# Mutating a minibinder against a PIN domain-containing protein

The target was a PIN domain-containing protein from Actinomycetes.

Target sequence: MARRKLSHEGTLVLDSEGLSKLLADDEQVVALVAEARSRGMEVMISALTIIEAVHVRTNKSRLNWVLSGLRVVPVGDEEARAASKLLMDAGLHGHKYAIDAAVAEAALRQHRPVVMLTSDIDDMVKLCGDRVRLVAV

Starting binder sequence: VTANELRAIRIVFALLHMDPEDVDEEEAARRARELMEAESDPEARAFIRFLFEQFARWLRRARARSR

Folding the sequences together gives this model.
């Protein structure tokens, strides 16, 4: 199918915990993703989330299948500079929070409303403020 | 996932698509209580409660910043 998808209903963003739970077929995360899709929301991750969510026991076929259903947003120089500014404004160290900042930066650029599935509400509030709706998973 | 969890997810996504100033917080809390009272599974009830609590927390922050 060659039809271009137009999202007018917003964006669902998964951080690494959201992606990990989707990979593990967690019923609540699967239901959240399914609801977002049924409303016409685009479901996305930062490309860096892939790096953080993978571990030695990750099933590669499952990962590829799940990723094929997600928009994977790249992180280039411009995005990295924007993410570094978020860290500086929040007083957070890049060595510990670099991937959170990349996810937050990507989320802040998406069509609103933006909903993020994250395990770290407190840090994401510091990075995204109230412009991204945070759901702990 | 129970039927009440699915209902809770649907309601919260609908609320998340509204302008924060238009949300009736008392009605949202009433709906959350109804779903929790109808739910016999304690883990599902906890998820419903958690989902609506996170929405309410976000809503209050959004309203406070618009002032």
């Amino acid at each position: 199918m060659a039809r271009r998808k137009l999202s007018h209903e917003g964006t669902l963003v998964l951080d690494s915990e959201g992606l990990s739970k989707l990979l593990a077929d967690d019923e609540q995360v699967v239901a959240l993703v399914a609801e977002a899709r049924s409303r016409g929301m685009e479901v996305m991750i930062s490309a860096l989330t892939i790096i953080e969510a993978v571990h030695v026991r990750t099933n590669k076929s499952r990962l590829n299948w799940v990723l094929s259903g997600l928009r994977v947003v790249p992180v280039g120089d411009e995005e990295a500079r924007a993410a570094s500014k978020l860290l500086m404004d929040a007083g957070l160290h890049g060595h510990k929070y670099a991937i959170d900042a990349a996810v937050a930066e990507a989320a802040l650029r998406q069509h609103r409303p933006v909903v993020m599935l994250t395990s770290d509400i407190d840090d994401m509030v510091k990075l995204c403020g109230d412009r991204v709706r945070l759901v702990a998973v | 996932v129970t039927a009440n969890e699915l209902r809770a997810i649907r309601i919260v996504f609908a609320l998340l698509h509204m302008d924060p100033e238009d949300v009736d917080e008392e009605e949202a809390a009433r709906r959350a209580r109804e779903l929790m009272e109808a739910e016999s599974d304690p883990e599902a009830r906890a998820f419903i409660r958690f989902l609506f609590e996170q929405f309410a927390r976000w809503l209050r922050r959004a309203r406070a910043r618009s002032r």

All structures and binding effects described here were computed, and none was measured.

## Trial 1: I9M+W58E

In the starting binder, Ile9 lay against target Ala31, Leu32 and Glu35, while Trp58 rested on target Arg133 and hydrogen-bonded to the backbone of Asp130. With I9M+W58E, predicted affinity fell sharply, so the starting design remained the incumbent. No reliable pose emerged. Exchanging a broad indole ring for a carboxylate was a plausible cause, although the more flexible methionine may have contributed.

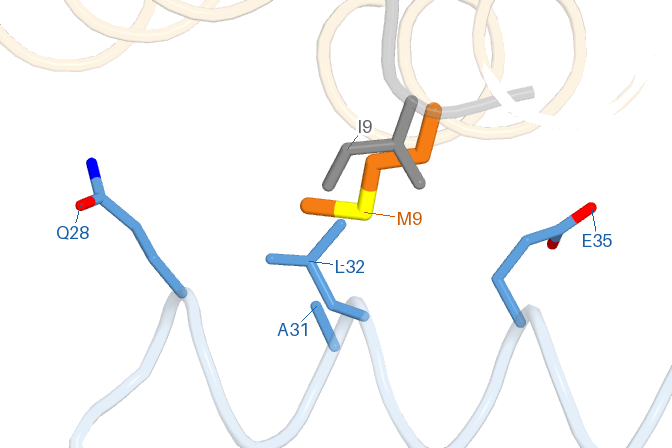
I9M beside target Gln28, Ala31, Leu32 and Glu35, with the old side chain gray, the new one orange and target residues blue. Throughout, dashed lines are the polar contacts of just the one model drawn; the discussion ignores those that don't recur across predictions.

## Trial 2: F13W+L51D

Binder Phe13 sat among target Leu32, Glu35, Ala36, Arg39 and Met41, whereas Leu51 only grazed target Val135. The double mutant ranked lower than the incumbent and could not be placed with confidence. Tryptophan may have been too bulky for the site, or aspartate poorly suited to a nonpolar neighbor.

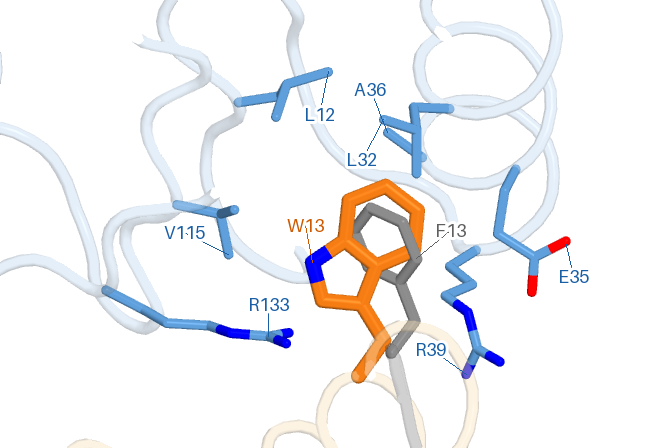
F13W among target residues including Leu32, Glu35, Ala36 and Arg39.

## Trial 3: E5P+R57L

Binder Glu5 hydrogen-bonded to target Gln28, and Arg57 formed a salt bridge with target Asp122. Replacing both left computed binding about the same, and the incumbent stayed. Neither Pro5 nor Leu57 kept a steady contact with the target. The two polar interactions therefore seemed to add little, as often happens where water competes for the same groups.

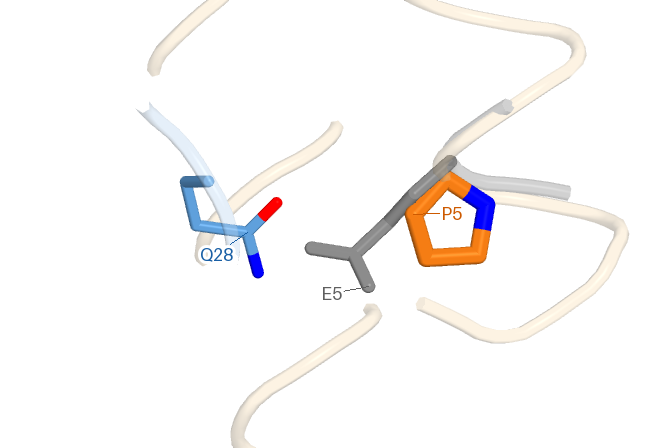
E5P beside target Gln28.

## Trial 4: I9F+A14E+F47Q

Three binder residues changed: Ile9, which contacted target Ala31, Leu32 and Glu35; Ala14, which brushed target Arg39; and Phe47, which leaned on target Gln28. The combination was expected to hurt greatly and was discarded. Without a dependable pose, the cause was uncertain, but crowding at position 9 and loss of the ring at 47 were both candidates.

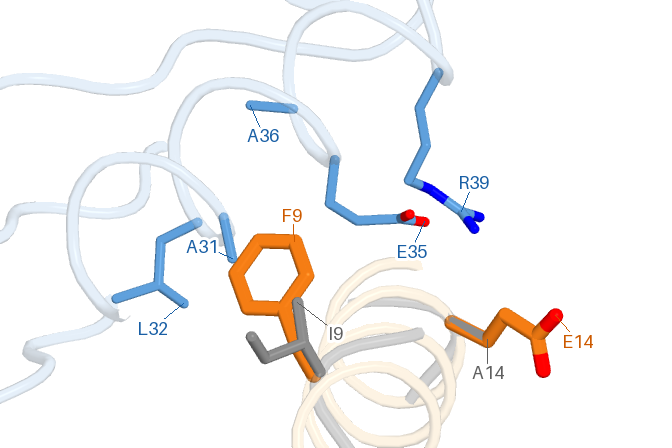
I9F+A14E laid onto the incumbent's pose, near target Ala31, Leu32, Glu35 and Arg39.

## Trial 5: L6Q+M18Y

Binder Leu6 and Met18 made only glancing contacts, with target Ala31 and Arg133 respectively. Predicted affinity rose substantially, and L6Q+M18Y became the incumbent.

Gln6 lightly touched target Ala31 and Glu35, while Tyr18 formed a hydrogen bond from its backbone to target Arg133. Binder Phe13 also gained contact with target Leu12. Since the new bond did not involve the tyrosine ring, the benefit may have come from subtly better seating of the binder. Neither mutation could be credited alone.

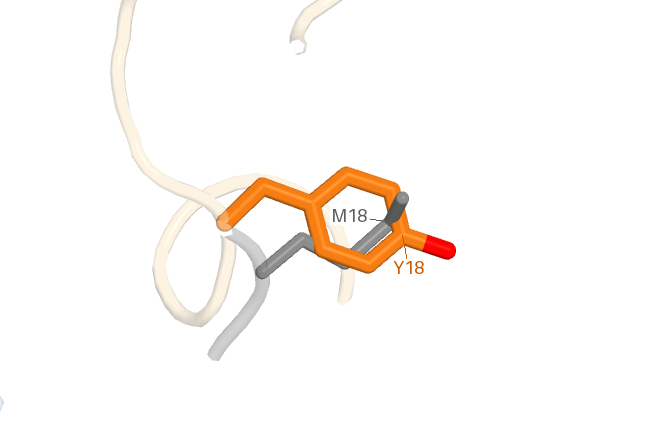
M18Y, with no target residue near enough to be drawn.

## Trial 6: Y18R+F47R

Arginine replaced both binder Tyr18, with its backbone bond to target Arg133, and Phe47, which lay against target Gln28. Computed binding went down, and the incumbent was kept. Arg18 merely skimmed target Arg133, as Arg47 did target Glu27 and Gln28. Binder Val1 and Glu5 also lost their contacts with Gln28. Flexible, charged chains probably packed less well than the rings, and Arg18 brought like charges together.

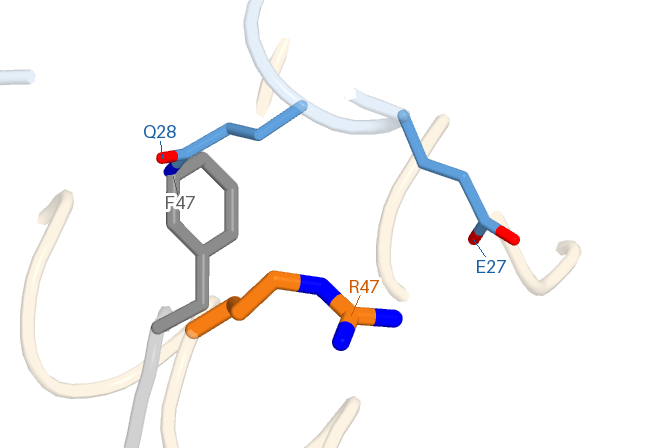
F47R beside target Glu27 and Gln28.

## Trial 7: L51Y+R61N+R65M

In the incumbent, Leu51 grazed target Val135, Arg61 paired with target Asp122 and touched Val125, and Arg65 lay against target Gly129 and Asp130. The triple mutant ranked far lower and was dropped.

Tyr51 reached target Leu32 and Val135, and Met65 met target Val125 and Gly129. However, Asn61 lost the salt bridge and scarcely reached Val125, while binder Val1 lost contact with target Gln28. The added nonpolar packing apparently did not compensate for what was disturbed.

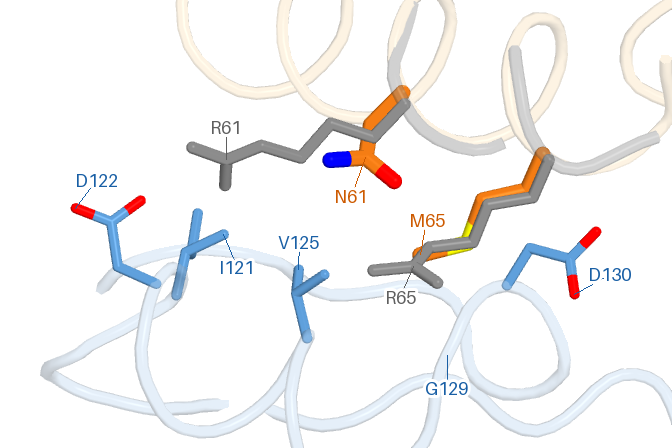
R61N+R65M near target Asp122, Val125, Gly129 and Asp130.

## Trial 8: F13Y+Q54V

Binder Phe13 was surrounded by target Leu12, Leu32, Glu35, Ala36, Arg39 and Met41, and Gln54 rested on target Ala136. These mutations were expected to reduce affinity severely and were not kept. No trustworthy pose was found. Burying a tyrosine hydroxyl in a largely nonpolar site may have been costly, though valine, a weak helix former, could also have mattered.

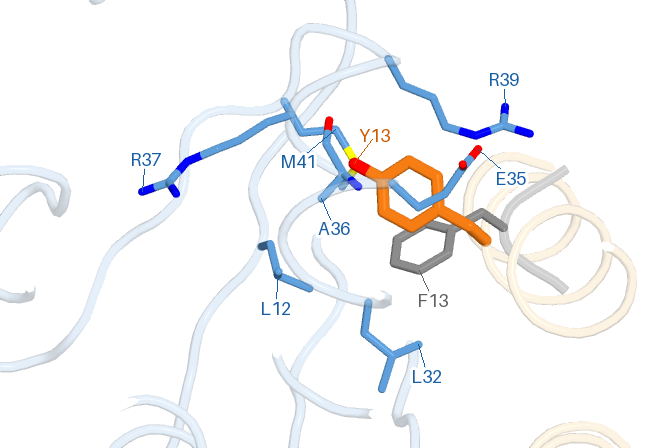
F13Y laid onto the incumbent's pose, among target residues including Leu12, Leu32, Ala36 and Met41.

## Trial 9: L16F+R65S

Binder Leu16 contacted target Val115 and Arg133, with a backbone hydrogen bond to the latter. Arg65 touched target Gly129 and Asp130. Computed binding went up, and both mutations joined the incumbent.

Phe16 preserved the leucine's contacts and extended to target Val135. Ser65 hydrogen-bonded to target Asp130, and binder Trp58 regained its bond to that residue's backbone, although binder Gln54 loosened from target Ala136. The larger ring probably covered the two valines more fully, but the serine may have shared in the gain.

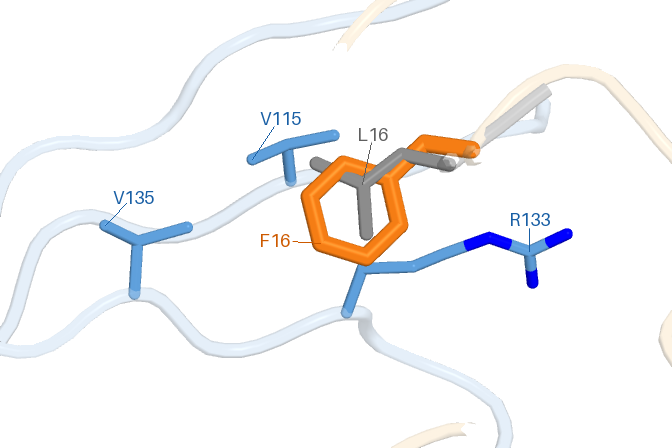
L16F beside target Val115, Arg133 and Val135.

## Trial 10: Q6W+R10N

Binder Gln6 brushed target Ala31 and Glu35, and Arg10 lay along the same glutamate. Predicted affinity fell steeply, leaving the incumbent in place. Trp6 settled on Ala31 and Asn10 hydrogen-bonded to Glu35, but the pose shifted, and binder Val1 and Glu5 lost their hold on target Gln28. One reading was that the new local contacts came at the expense of the overall fit.

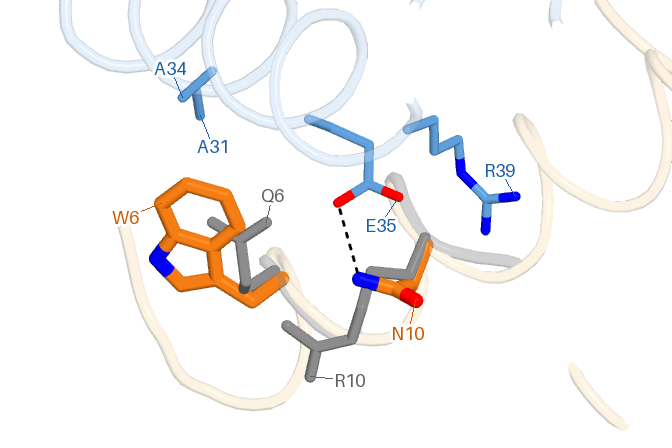
Q6W+R10N near target Ala31, Ala34, Glu35 and Arg39.

## Trial 11: H17L+W58Y

Binder His17 hydrogen-bonded to the backbone of target Glu9 and touched Met41 and Pro113. Trp58 bonded to the backbone of target Asp130 and rested on Arg133. This pair ranked far below the incumbent and was set aside.

Leu17 kept the packing, and Tyr58 both touched and hydrogen-bonded to Arg133. Both bonds to the target backbone disappeared, however, as did the contact between binder Phe16 and target Val115. A bond to Arg133 was perhaps a poor substitute for the one made by tryptophan.

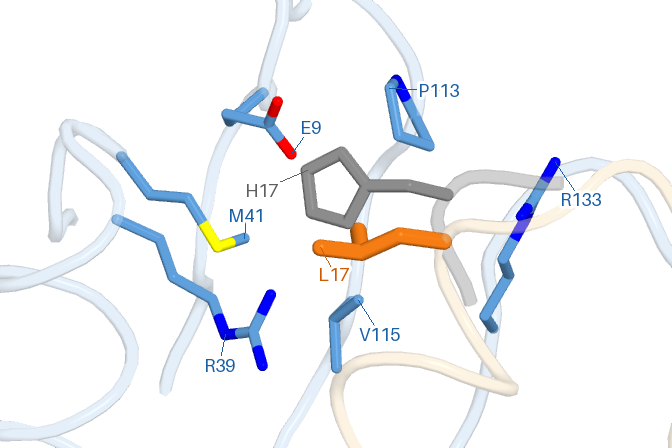
H17L near target residues including Glu9, Met41 and Pro113.

## Trial 12: R10N+W58K

This trial replaced binder Arg10, which lay against target Glu35, and Trp58, which engaged target Asp130 and Arg133. Computed binding went down markedly, so neither mutation was retained. The complex could not be modelled reliably. Lysine lacked the flat indole surface and may have been repelled by Arg133, but its effect could not be separated from that of Asn10.

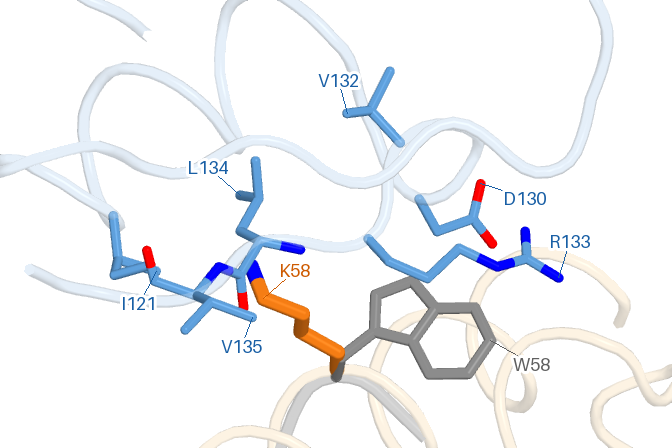
W58K laid onto the incumbent's pose, near target residues including Asp130 and Arg133.

## Trial 13: F47N+W58E

Two aromatic binder residues became polar: Phe47, next to target Gln28, and Trp58, next to target Asp130 and Arg133. The change was expected to hurt badly, and the incumbent stood. No convincing pose remained, possibly because too much packing surface had been removed from the binder's third helix.

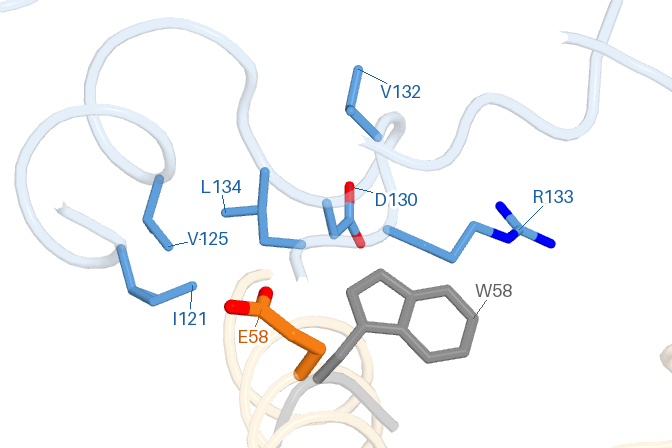
W58E laid onto the incumbent's pose, near target residues including Val125, Asp130 and Arg133.

## Trial 14: E43G+F50T+Q54S

Binder Glu43 had no stable target contact, Phe50 rested on target Ala136, and Gln54 lightly touched target Ile121, Leu134 and Ala136. Together the three mutations were expected to enhance affinity, and the variant became the incumbent.

Gly43 grazed target Gln28, Thr50 maintained contact with Ala136, and Ser54 hydrogen-bonded to that alanine's backbone. Binder Phe47 additionally reached target Leu32. Smaller side chains may have let the third helix fit more closely, though no single mutation was isolated.

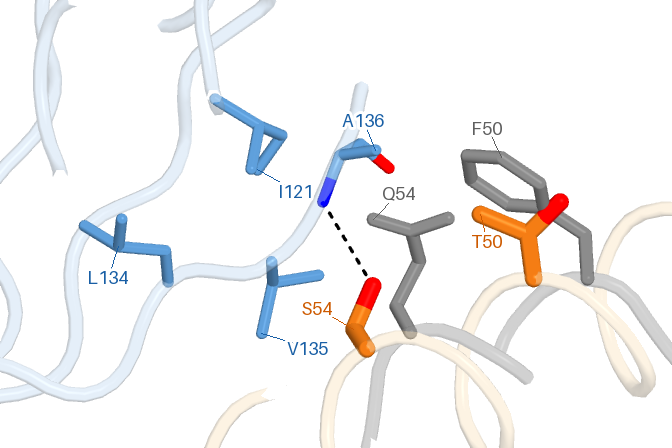
F50T+Q54S beside target Ile121, Leu134, Val135 and Ala136.

## Trial 15: F16L+Y18I+W58Y

Binder Phe16 covered target Val115, Arg133 and Val135, Tyr18 now only brushed Arg133, and Trp58 still engaged target Asp130 and Arg133. Predicted affinity fell, and the incumbent was retained.

Leu16 no longer reached Val135, Ile18 remained peripheral, and Tyr58 again hydrogen-bonded to Arg133 instead of Asp130. Elsewhere in the binder, His17 and Ser54 gained contacts, while Arg10 lost a backbone bond to target Arg39 and Thr50 left target Ala136. The result was consistent with a preference for the larger side chains at 16 and 58.

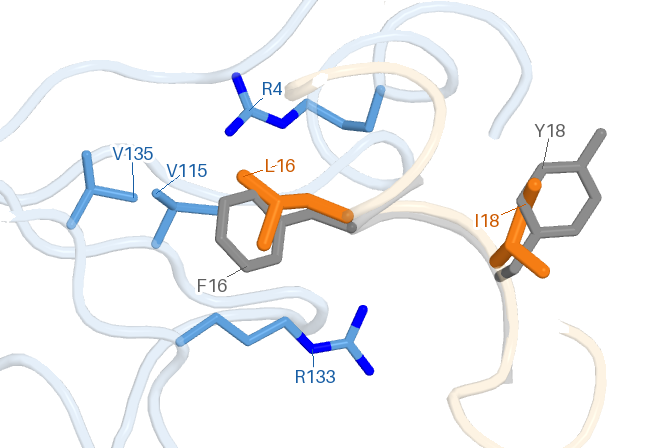
F16L+Y18I near target Arg4, Val115, Arg133 and Val135.

## Trial 16: R10G+H17E

Binder Arg10 touched target Glu35 and bonded through its own backbone to Arg39, while His17 engaged target Glu9, Met41 and Pro113. The variant ranked about level with the incumbent and was not adopted. Gly10 kept the backbone bond, which needed no side chain, and Glu17 exchanged the histidine's contacts for a salt bridge with Arg39. That charge pair may have offset the losses.

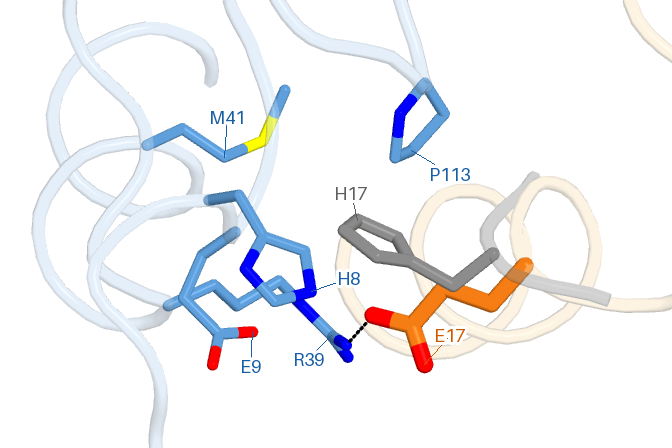
H17E near target Glu9, Arg39, Met41 and Pro113.

## Trial 17: E5R+F13Y+F47L

Binder Glu5 hydrogen-bonded to target Gln28, Phe13 filled the site around target Leu12, Leu32 and Met41, and Phe47 contacted target Gln28 and Leu32. Computed binding dropped far below that of the incumbent, which stayed. With no credible pose, contacts could not explain the result, but the parallel with trial 8 cast suspicion on Tyr13.

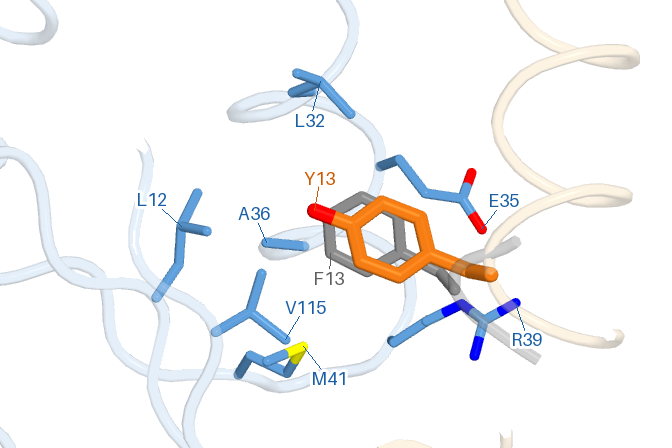
F13Y among target residues including Leu12, Leu32, Ala36 and Met41.

## The final design

The best design came from trial 14 and carried L6Q+L16F+M18Y+E43G+F50T+Q54S+R65S. It ranked far higher than the start, and its interface was predicted with confidence.

Final binder sequence: VTANEQRAIRIVFALFHYDPEDVDEEEAARRARELMEAESDPGARAFIRTLFESFARWLRRARASSR

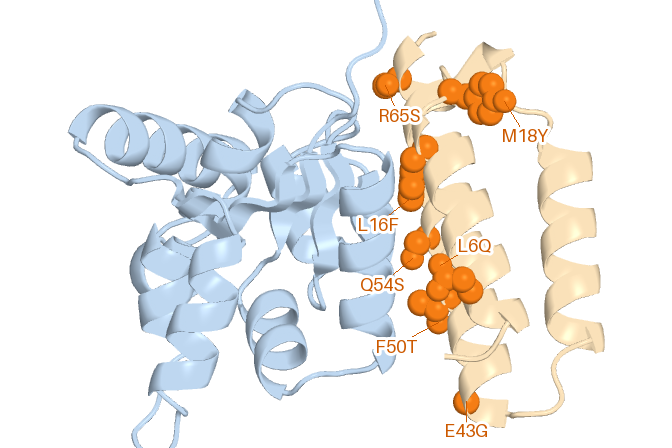
The final complex, with the target pale blue, the binder pale orange and side chains that differ from the start as orange spheres.

## What the predictions favored

On the binder's first helix, the predictions favored well-fitted nonpolar side chains: Ile9 against target Ala31 and Leu32, Phe13 among target Leu12, Leu32, Ala36 and Met41, and Phe16 across target Val115, Arg133 and Val135. Binder Gln6 and Tyr18 were favored as a pair at the margins.

On the third helix, they favored Phe47 against target Gln28 and Leu32, and Trp58 for both packing on target Arg133 and bonding to the Asp130 backbone. Small polar residues suited binder positions 50 and 54, near target Ala136, and position 65, near target Asp130.

Binder positions 5 and 57 tolerated one paired substitution, as did 10 and 17. By contrast, every variant that altered Ile9, Phe13, Phe47 or Trp58 ranked lower, although each carried more than one mutation. The predictions thus argued against enlarging residue 13 or giving it a hydroxyl, putting charge in place of the rings at 47 and 58, and adding local contacts that displaced the rest of the interface.